Engineer: The target is a putative pterin-4-alpha-carbinolamine dehydratase from Actinomycetes: MTLQPLPEEEITAHLAGLPGWEREDHAIARTFKHTYHECVHMAMYVAAKAREVGHHPDVHITWQRIRFVITTHDAGNRLTAKDFELAHHIDAIAAGHGAESPSPMSPLFTPKGRQRI

The starting minibinder is: SSAEYARVERGYENMRQTILNMLRDVQRKLDAGGNSPDERRRLLEARQMYREMLQSEERHFREFEERYRRQ

Structure prediction before any mutation:
């Protein structure tokens, strides 16, 4: 039931409640900035929550950045309510660690995406 | 410096509240029931893990307080 892919209207509504999260095809992603130590520390908290709820993000740690990517593989790599529930948990954990969104003008370590000329 | 202490204390309180919120949510789910055996197992493991995380954060903050007061 919670594993059913969401219609586009619901995805849009969920993202409106999650400022800082961006859609990437059939996933959602967010990057936080903090010291490298706190990025690793925060990842431990997220892993604990993921184990509790039985739903896990992809976690990418680079210098002073941590990026979470969430999709539901069991729903054919589509977005489900579980993805957005986990994003809310990650935001709460990040707030408790004092993590911030990175600068928009910081091109280093930006995730690769489609570029159009 | 007192500014350093206030910053570290605020960070600790924020992390403590984060863990307490997760513990309350786990306990609410356990009290409500209706969990499959696998869900109940995950909740019990998470509760223990969050308790250990809380103890670890409290110990680290107390160690900081001791060092601060010895200056």
């Amino acid at each position: 039931m919670t594993l059913q892919p969401l219609p586009e209207e619901e995805i849009t509504a969920h993202l409106a409640g999650l400022p800082g999260w961006e859609r990437e095809d059939h996933a959602i992603a967010r990057t936080f900035k903090h010291t490298y130590h706190e990025c690793v520390h925060m990842a431990m908290y997220v892993a604990a929550k993921a184990r509790e709820v039985g739903h896990h993000p992809d976690v990418h740690i680079t210098w002073q950045r941590i990026r979470f990517v969430i999709t539901t593989h069991d729903a054919g790599n589509r977005l489900t309510a579980k993805d957005f529930e986990l994003a809310h948990h990650i935001d709460a954990i990040a707030a408790g660690h004092g993590a911030e969104s990175p600068s928009p003008m910081s091109p280093l370590f930006t995730p690769k995406g489609r570029q159009r000329i | 410096s007192s500014a350093e202490y206030a910053r570290v204390e605020r960070g600790y309180e924020n992390m403590r509240q984060t863990i307490l919120n997760m513990l309350r949510d786990v306990q609410r789910k356990l009290d409500a029931g209706g969990n499959s055996p696998d869900e109940r197992r995950r909740l019990l493991e998470a509760r223990q893990m969050y308790r250990e995380m809380l103890q670890s954060e409290e110990r680290h903050f107390r160690e900081f307080e001791e060092r601060y007061r010895r200056q």

Analyst: All the structures and binding effects we discuss are computed predictions, not measurements.

Engineer: Would M49D/M53F be a step backward for this binder?

Analyst: No, it is a predicted step forward and becomes the parent. Both swaps sit on the binder's second helix. D49 keeps methionine's contact with target A48 and turns simple packing against target R51 into a salt bridge. F53 still touches target Y45 and A48, and also reaches M44. Binder R42 and E45 pick up contacts with target R51 too. The swaps come together, so neither gets sole credit.

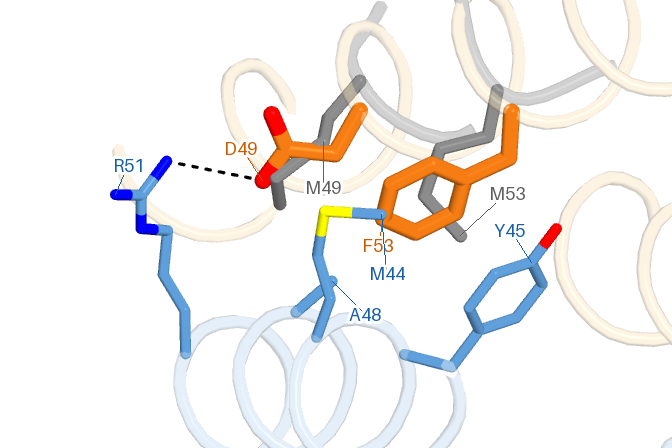
M49D/M53F beside target M44, Y45, A48 and R51, with old side chains gray, new ones orange and target residues blue. Each close-up shows one of several predicted models, with close polar atoms joined by dashes; a bond that most other predictions lack is treated as absent in the text.

Engineer: True or false: the E39F variant and the parent bind about equally?

Analyst: False; predicted binding is far worse. Binder E39, on the second helix, has no lasting target contact, and the variant cannot be placed reliably on the target. The contacts don't explain the loss.

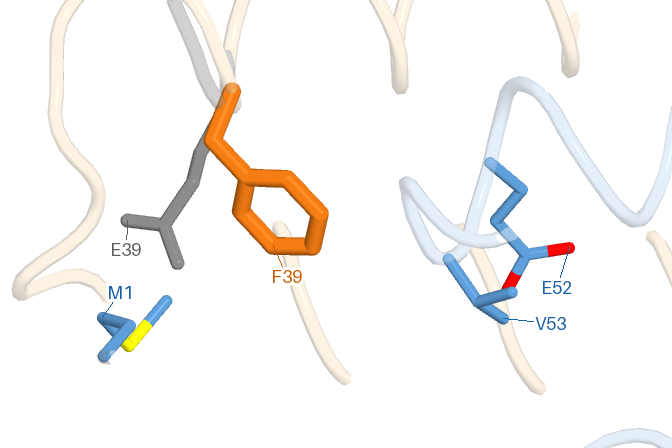
E39F laid onto the parent's pose, near target M1, E52 and V53.

Engineer: Is T18L likely to gain or lose affinity?

Analyst: It is predicted to gain, and becomes the parent. On the binder's first helix, T18 only grazes target A92, I93 and G96. Leucine rests against target Y45, I93 and G96, so a larger, nonpolar side chain probably fills this hydrophobic patch better.

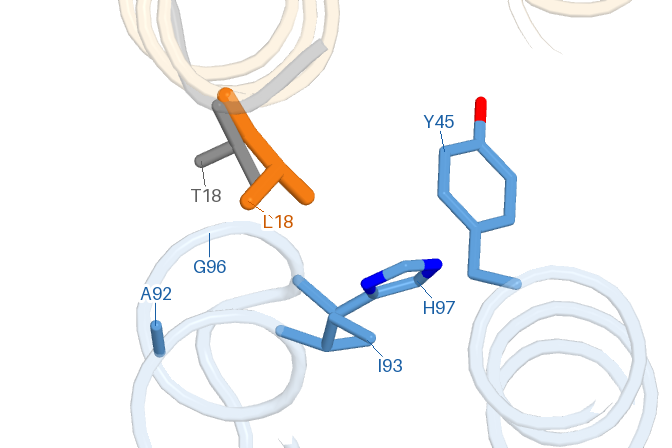
T18L with target Y45, A92, I93, G96 and H97.

Engineer: Would F53L be a step backward?

Analyst: Yes, modelled binding worsens, so F53 stays. Leucine retains target M44 and Y45 but loses A48, and binder R42 stops packing against target R51. Leucine is hydrophobic too, but seems to cover less of this surface than the ring.

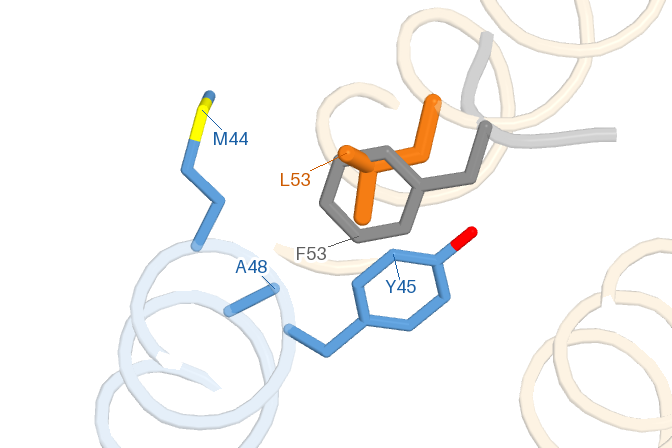
F53L with target M44, Y45 and A48.

Engineer: Suppose I claim that R28A binds about as well as the parent.

Analyst: True, by prediction. Neither arginine nor alanine at this first-helix position holds a contact with the target, which fits a neutral swap. The parent is unchanged.

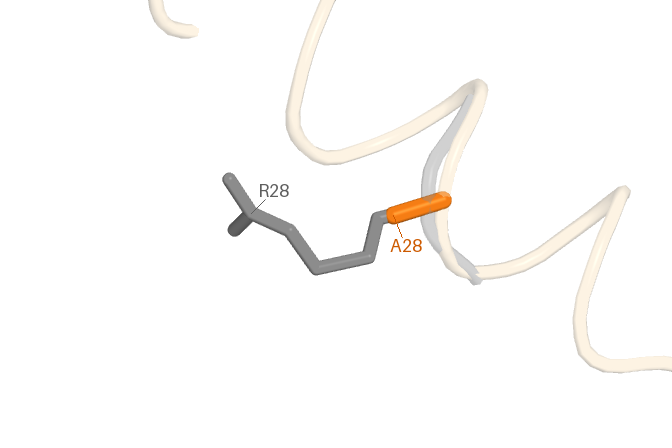
R28A, with no target residue close enough to draw.

Engineer: How do you assess L18F, a gain or a loss of affinity?

Analyst: A large predicted loss, so L18 stays. Phenylalanine touches target A92 and I93 but gives up Y45 and G96, while binder M22 loses target K49 and I93. The ring may be too bulky for a space that suits leucine.

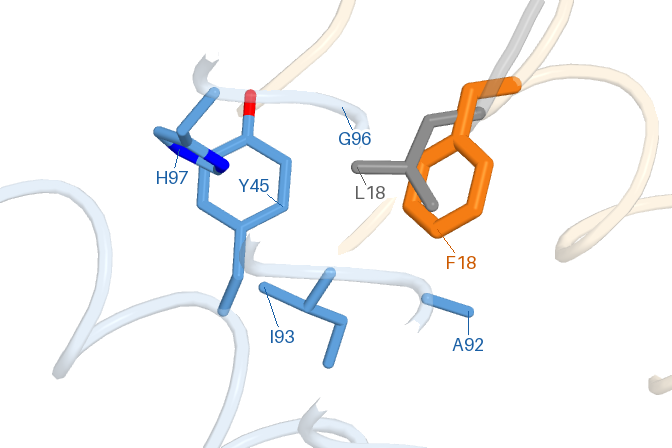
L18F with target Y45, A92, I93, G96 and H97.

Engineer: Does F53N set the binder back?

Analyst: Yes, computed binding is far worse. Asparagine keeps target Y45 but loses M44 and A48. Binder L18 and M22 also lose target Y45, and binder E57 loses its hydrogen bond to target H41. A short polar group here appears to loosen packing along both helices.

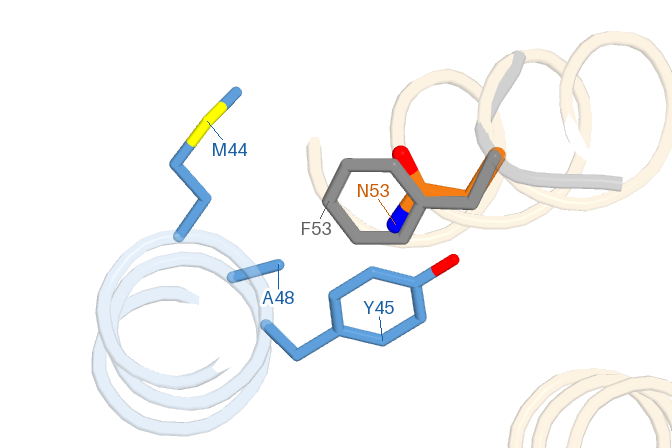
F53N with target M44, Y45 and A48.

Engineer: True or false: M15Q/V26I and the parent bind about equally?

Analyst: False; the variant is expected to bind far worse. On the first helix, Q15 keeps methionine's contacts with target Y45 and H97 and adds a hydrogen bond to H97. I26 touches target E52 as valine does, and binder M22 loses target I93. Burying a polar amide may cost more than its hydrogen bond returns, but the contacts don't clearly explain the drop, and neither swap is isolated.

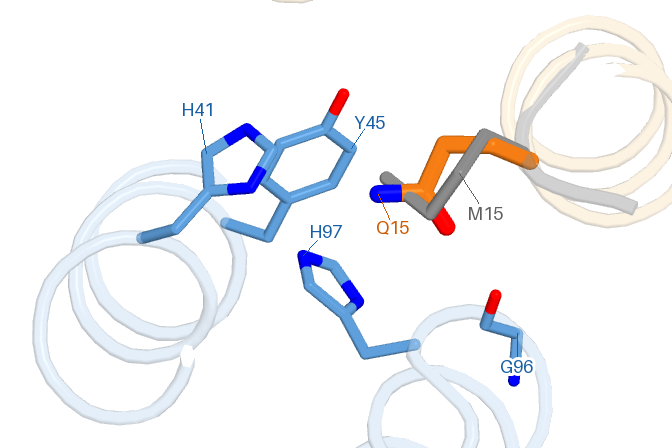
M15Q with target H41, Y45, G96 and H97.

Engineer: Should G11R gain or lose affinity?

Analyst: It gains in the predictions and becomes the parent. Glycine at this first-helix position has no steady partner, whereas arginine forms a salt bridge with target E38. That charge pair probably explains the gain. Binder M22 loses target I93 here too, so that loss alone need not spoil a design.

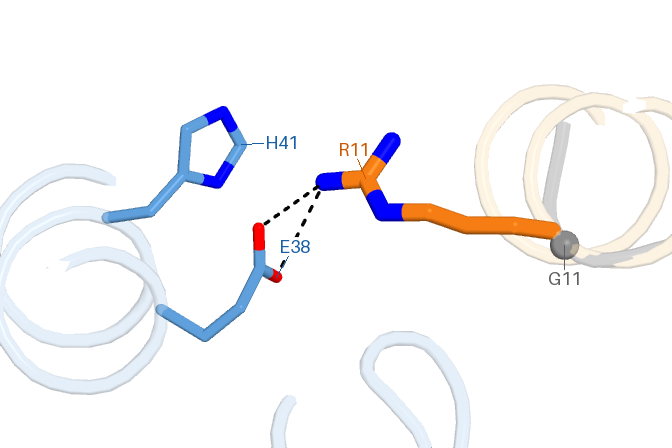
G11R with target E38 and H41.

Engineer: Would F53V be a step backward?

Analyst: Yes, a large one for predicted binding. Valine touches target M44 and Y45 but misses A48. Binder M15 gains target G96, and binder R42 shifts its packing from target R51 to G54. The short, branched side chain probably cannot fill the ring's space, and it is less suited to a helix.

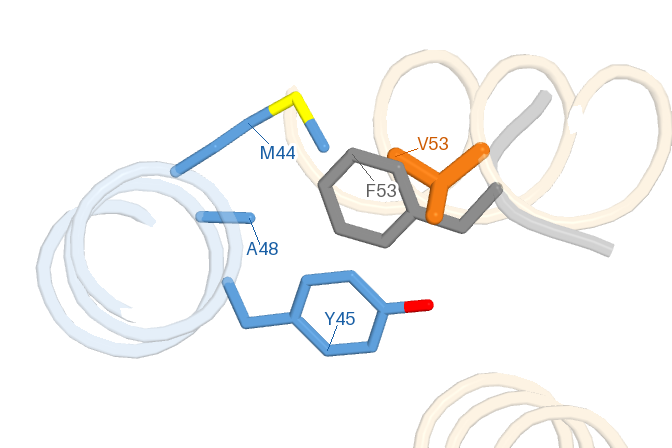
F53V with target M44, Y45 and A48.

Engineer: My claim is that R11E binds about like the parent. Is that true?

Analyst: No, modelled binding is worse, so R11 stays. The salt bridge with target E38 disappears, and glutamate finds no lasting partner. This supports a preference for positive charge opposite that acidic residue.

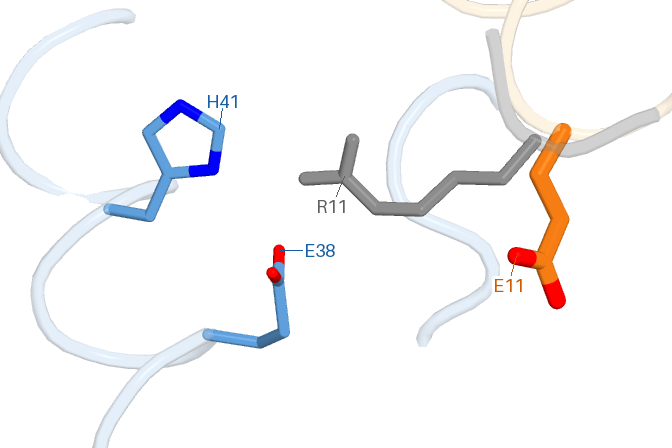
R11E with target E38 and H41.

Engineer: Is R42P likely to gain or lose affinity?

Analyst: Likely neither; predicted affinity holds, and the parent keeps R42. Proline, on the second helix, still touches target R51 but loses arginine's hydrogen bond to its backbone. That bond seems dispensable. Proline often disrupts helices, and the contacts don't say why it is tolerated here.

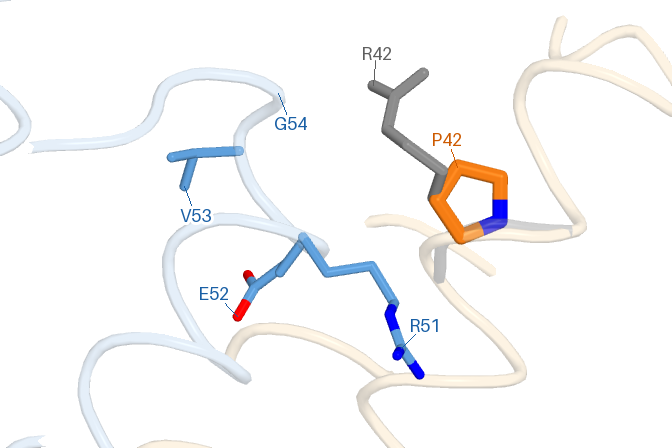
R42P with target R51, E52, V53 and G54.

Engineer: Would R42K/Y50R set the binder back?

Analyst: Yes, predicted binding is far worse. In the parent, R42 engages target R51, while Y50, also on the second helix, lies against target A48 and hydrogen-bonds to E52. The variant has no dependable bound arrangement to compare. Since position 42 tolerates proline, losing tyrosine is the likelier cause, though the pair can't establish that.

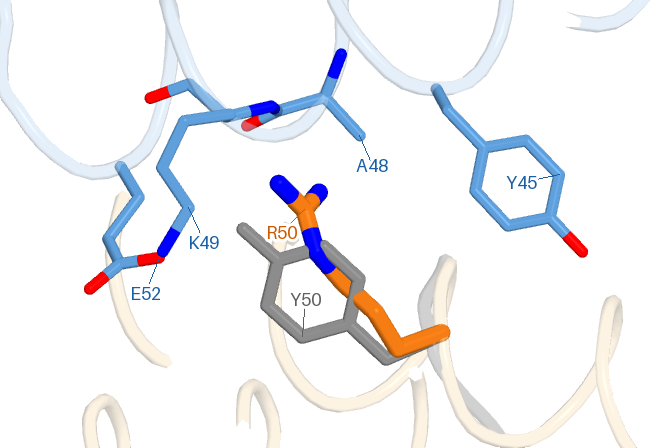
Y50R laid onto the parent's pose, near target Y45, A48, K49 and E52.

Engineer: True or false: F53R and the parent bind about equally?

Analyst: False; computed binding is worse. Arginine keeps target Y45 but loses M44 and A48. Binder R42 and E45 stop packing against target R51, and binder D49 leaves target A48. The drop is milder than with asparagine or valine, perhaps because arginine's long carbon stem partly replaces the ring's nonpolar bulk.

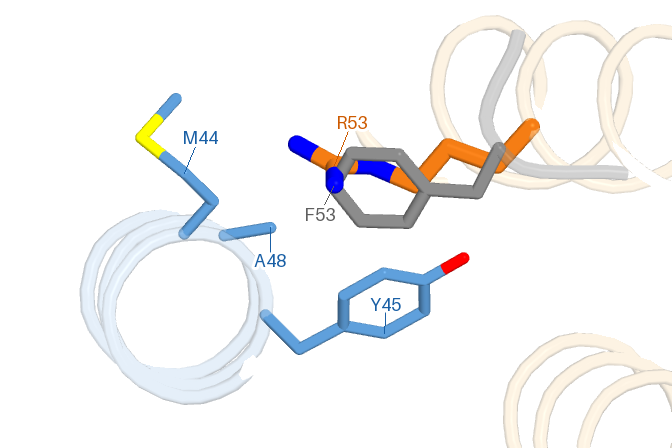
F53R with target M44, Y45 and A48.

Engineer: Which way is affinity likely to move with Y50W?

Analyst: Down, by prediction, so Y50 stays. Tryptophan keeps target A48 and adds Y45 and K49, but forfeits the hydrogen bond to target E52. Binder M22 trades target Y45 for I93, binder E45 loses its packing on target R51, and binder K29 comes close to the likewise positive target K49. The extra surface apparently fails to offset the lost bond and possible repulsion.

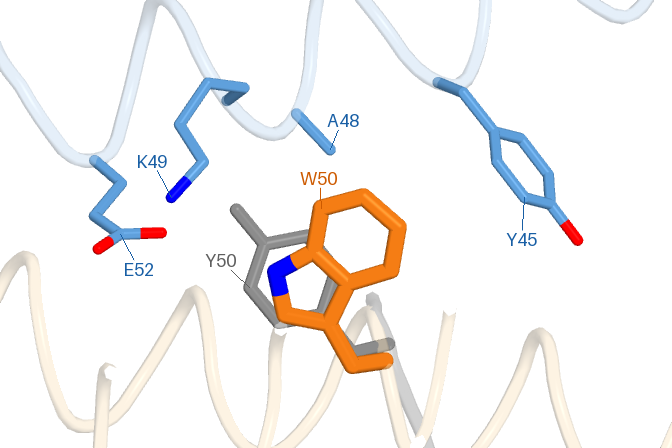
Y50W with target Y45, A48, K49 and E52.

Engineer: Would Y68F be a step backward?

Analyst: No, the prediction is more like standing still. Neither ring, near the end of the second helix, keeps contact with the target, so the hydroxyl seems unimportant to the interface. The parent retains Y68.

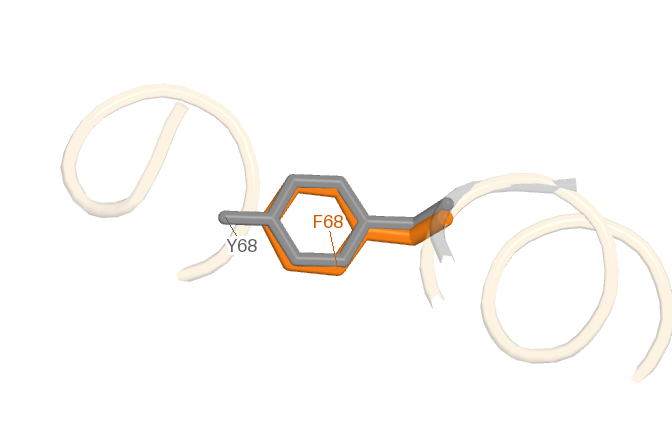
Y68F, with no target residue close enough to draw.

Engineer: Which design is best overall?

Analyst: The one carrying G11R/T18L/M49D/M53F. It is predicted to bind far better than the start, with a confidently modelled interface. Its sequence is: SSAEYARVERRYENMRQLILNMLRDVQRKLDAGGNSPDERRRLLEARQDYREFLQSEERHFREFEERYRRQ

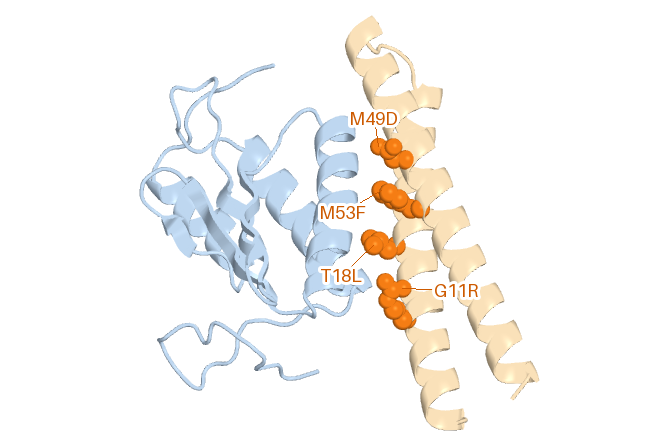
The whole final complex, with the target pale blue, the binder pale orange and side chains that differ from the start as orange spheres.

Engineer: What does this target want from a binder?

Analyst: The predictions favor a nonpolar core around target Y45, supplied by binder M15, L18, I19, M22 and F53. Of the residues tried, phenylalanine suits position 53 best, spanning target M44, Y45 and A48. Position 18 favors a medium-sized hydrophobic side chain, with leucine ahead of threonine and phenylalanine.

Around that core, they favor complementary polar groups. Binder R11 pairs with target E38, binder E45 and D49 with target R51, and binder K29 with target E52. Binder Y50 hydrogen-bonds to target E52, and binder E57 to target H41.

They disfavor smaller or polar residues at binder position 53, extra bulk at 18 or 50, and negative charge at 11, along with M15Q/V26I and R42K/Y50R. Positions 28, 42 and 68 tolerate the single swaps tried, but E39F warns that a residue without target contacts is not always free to change.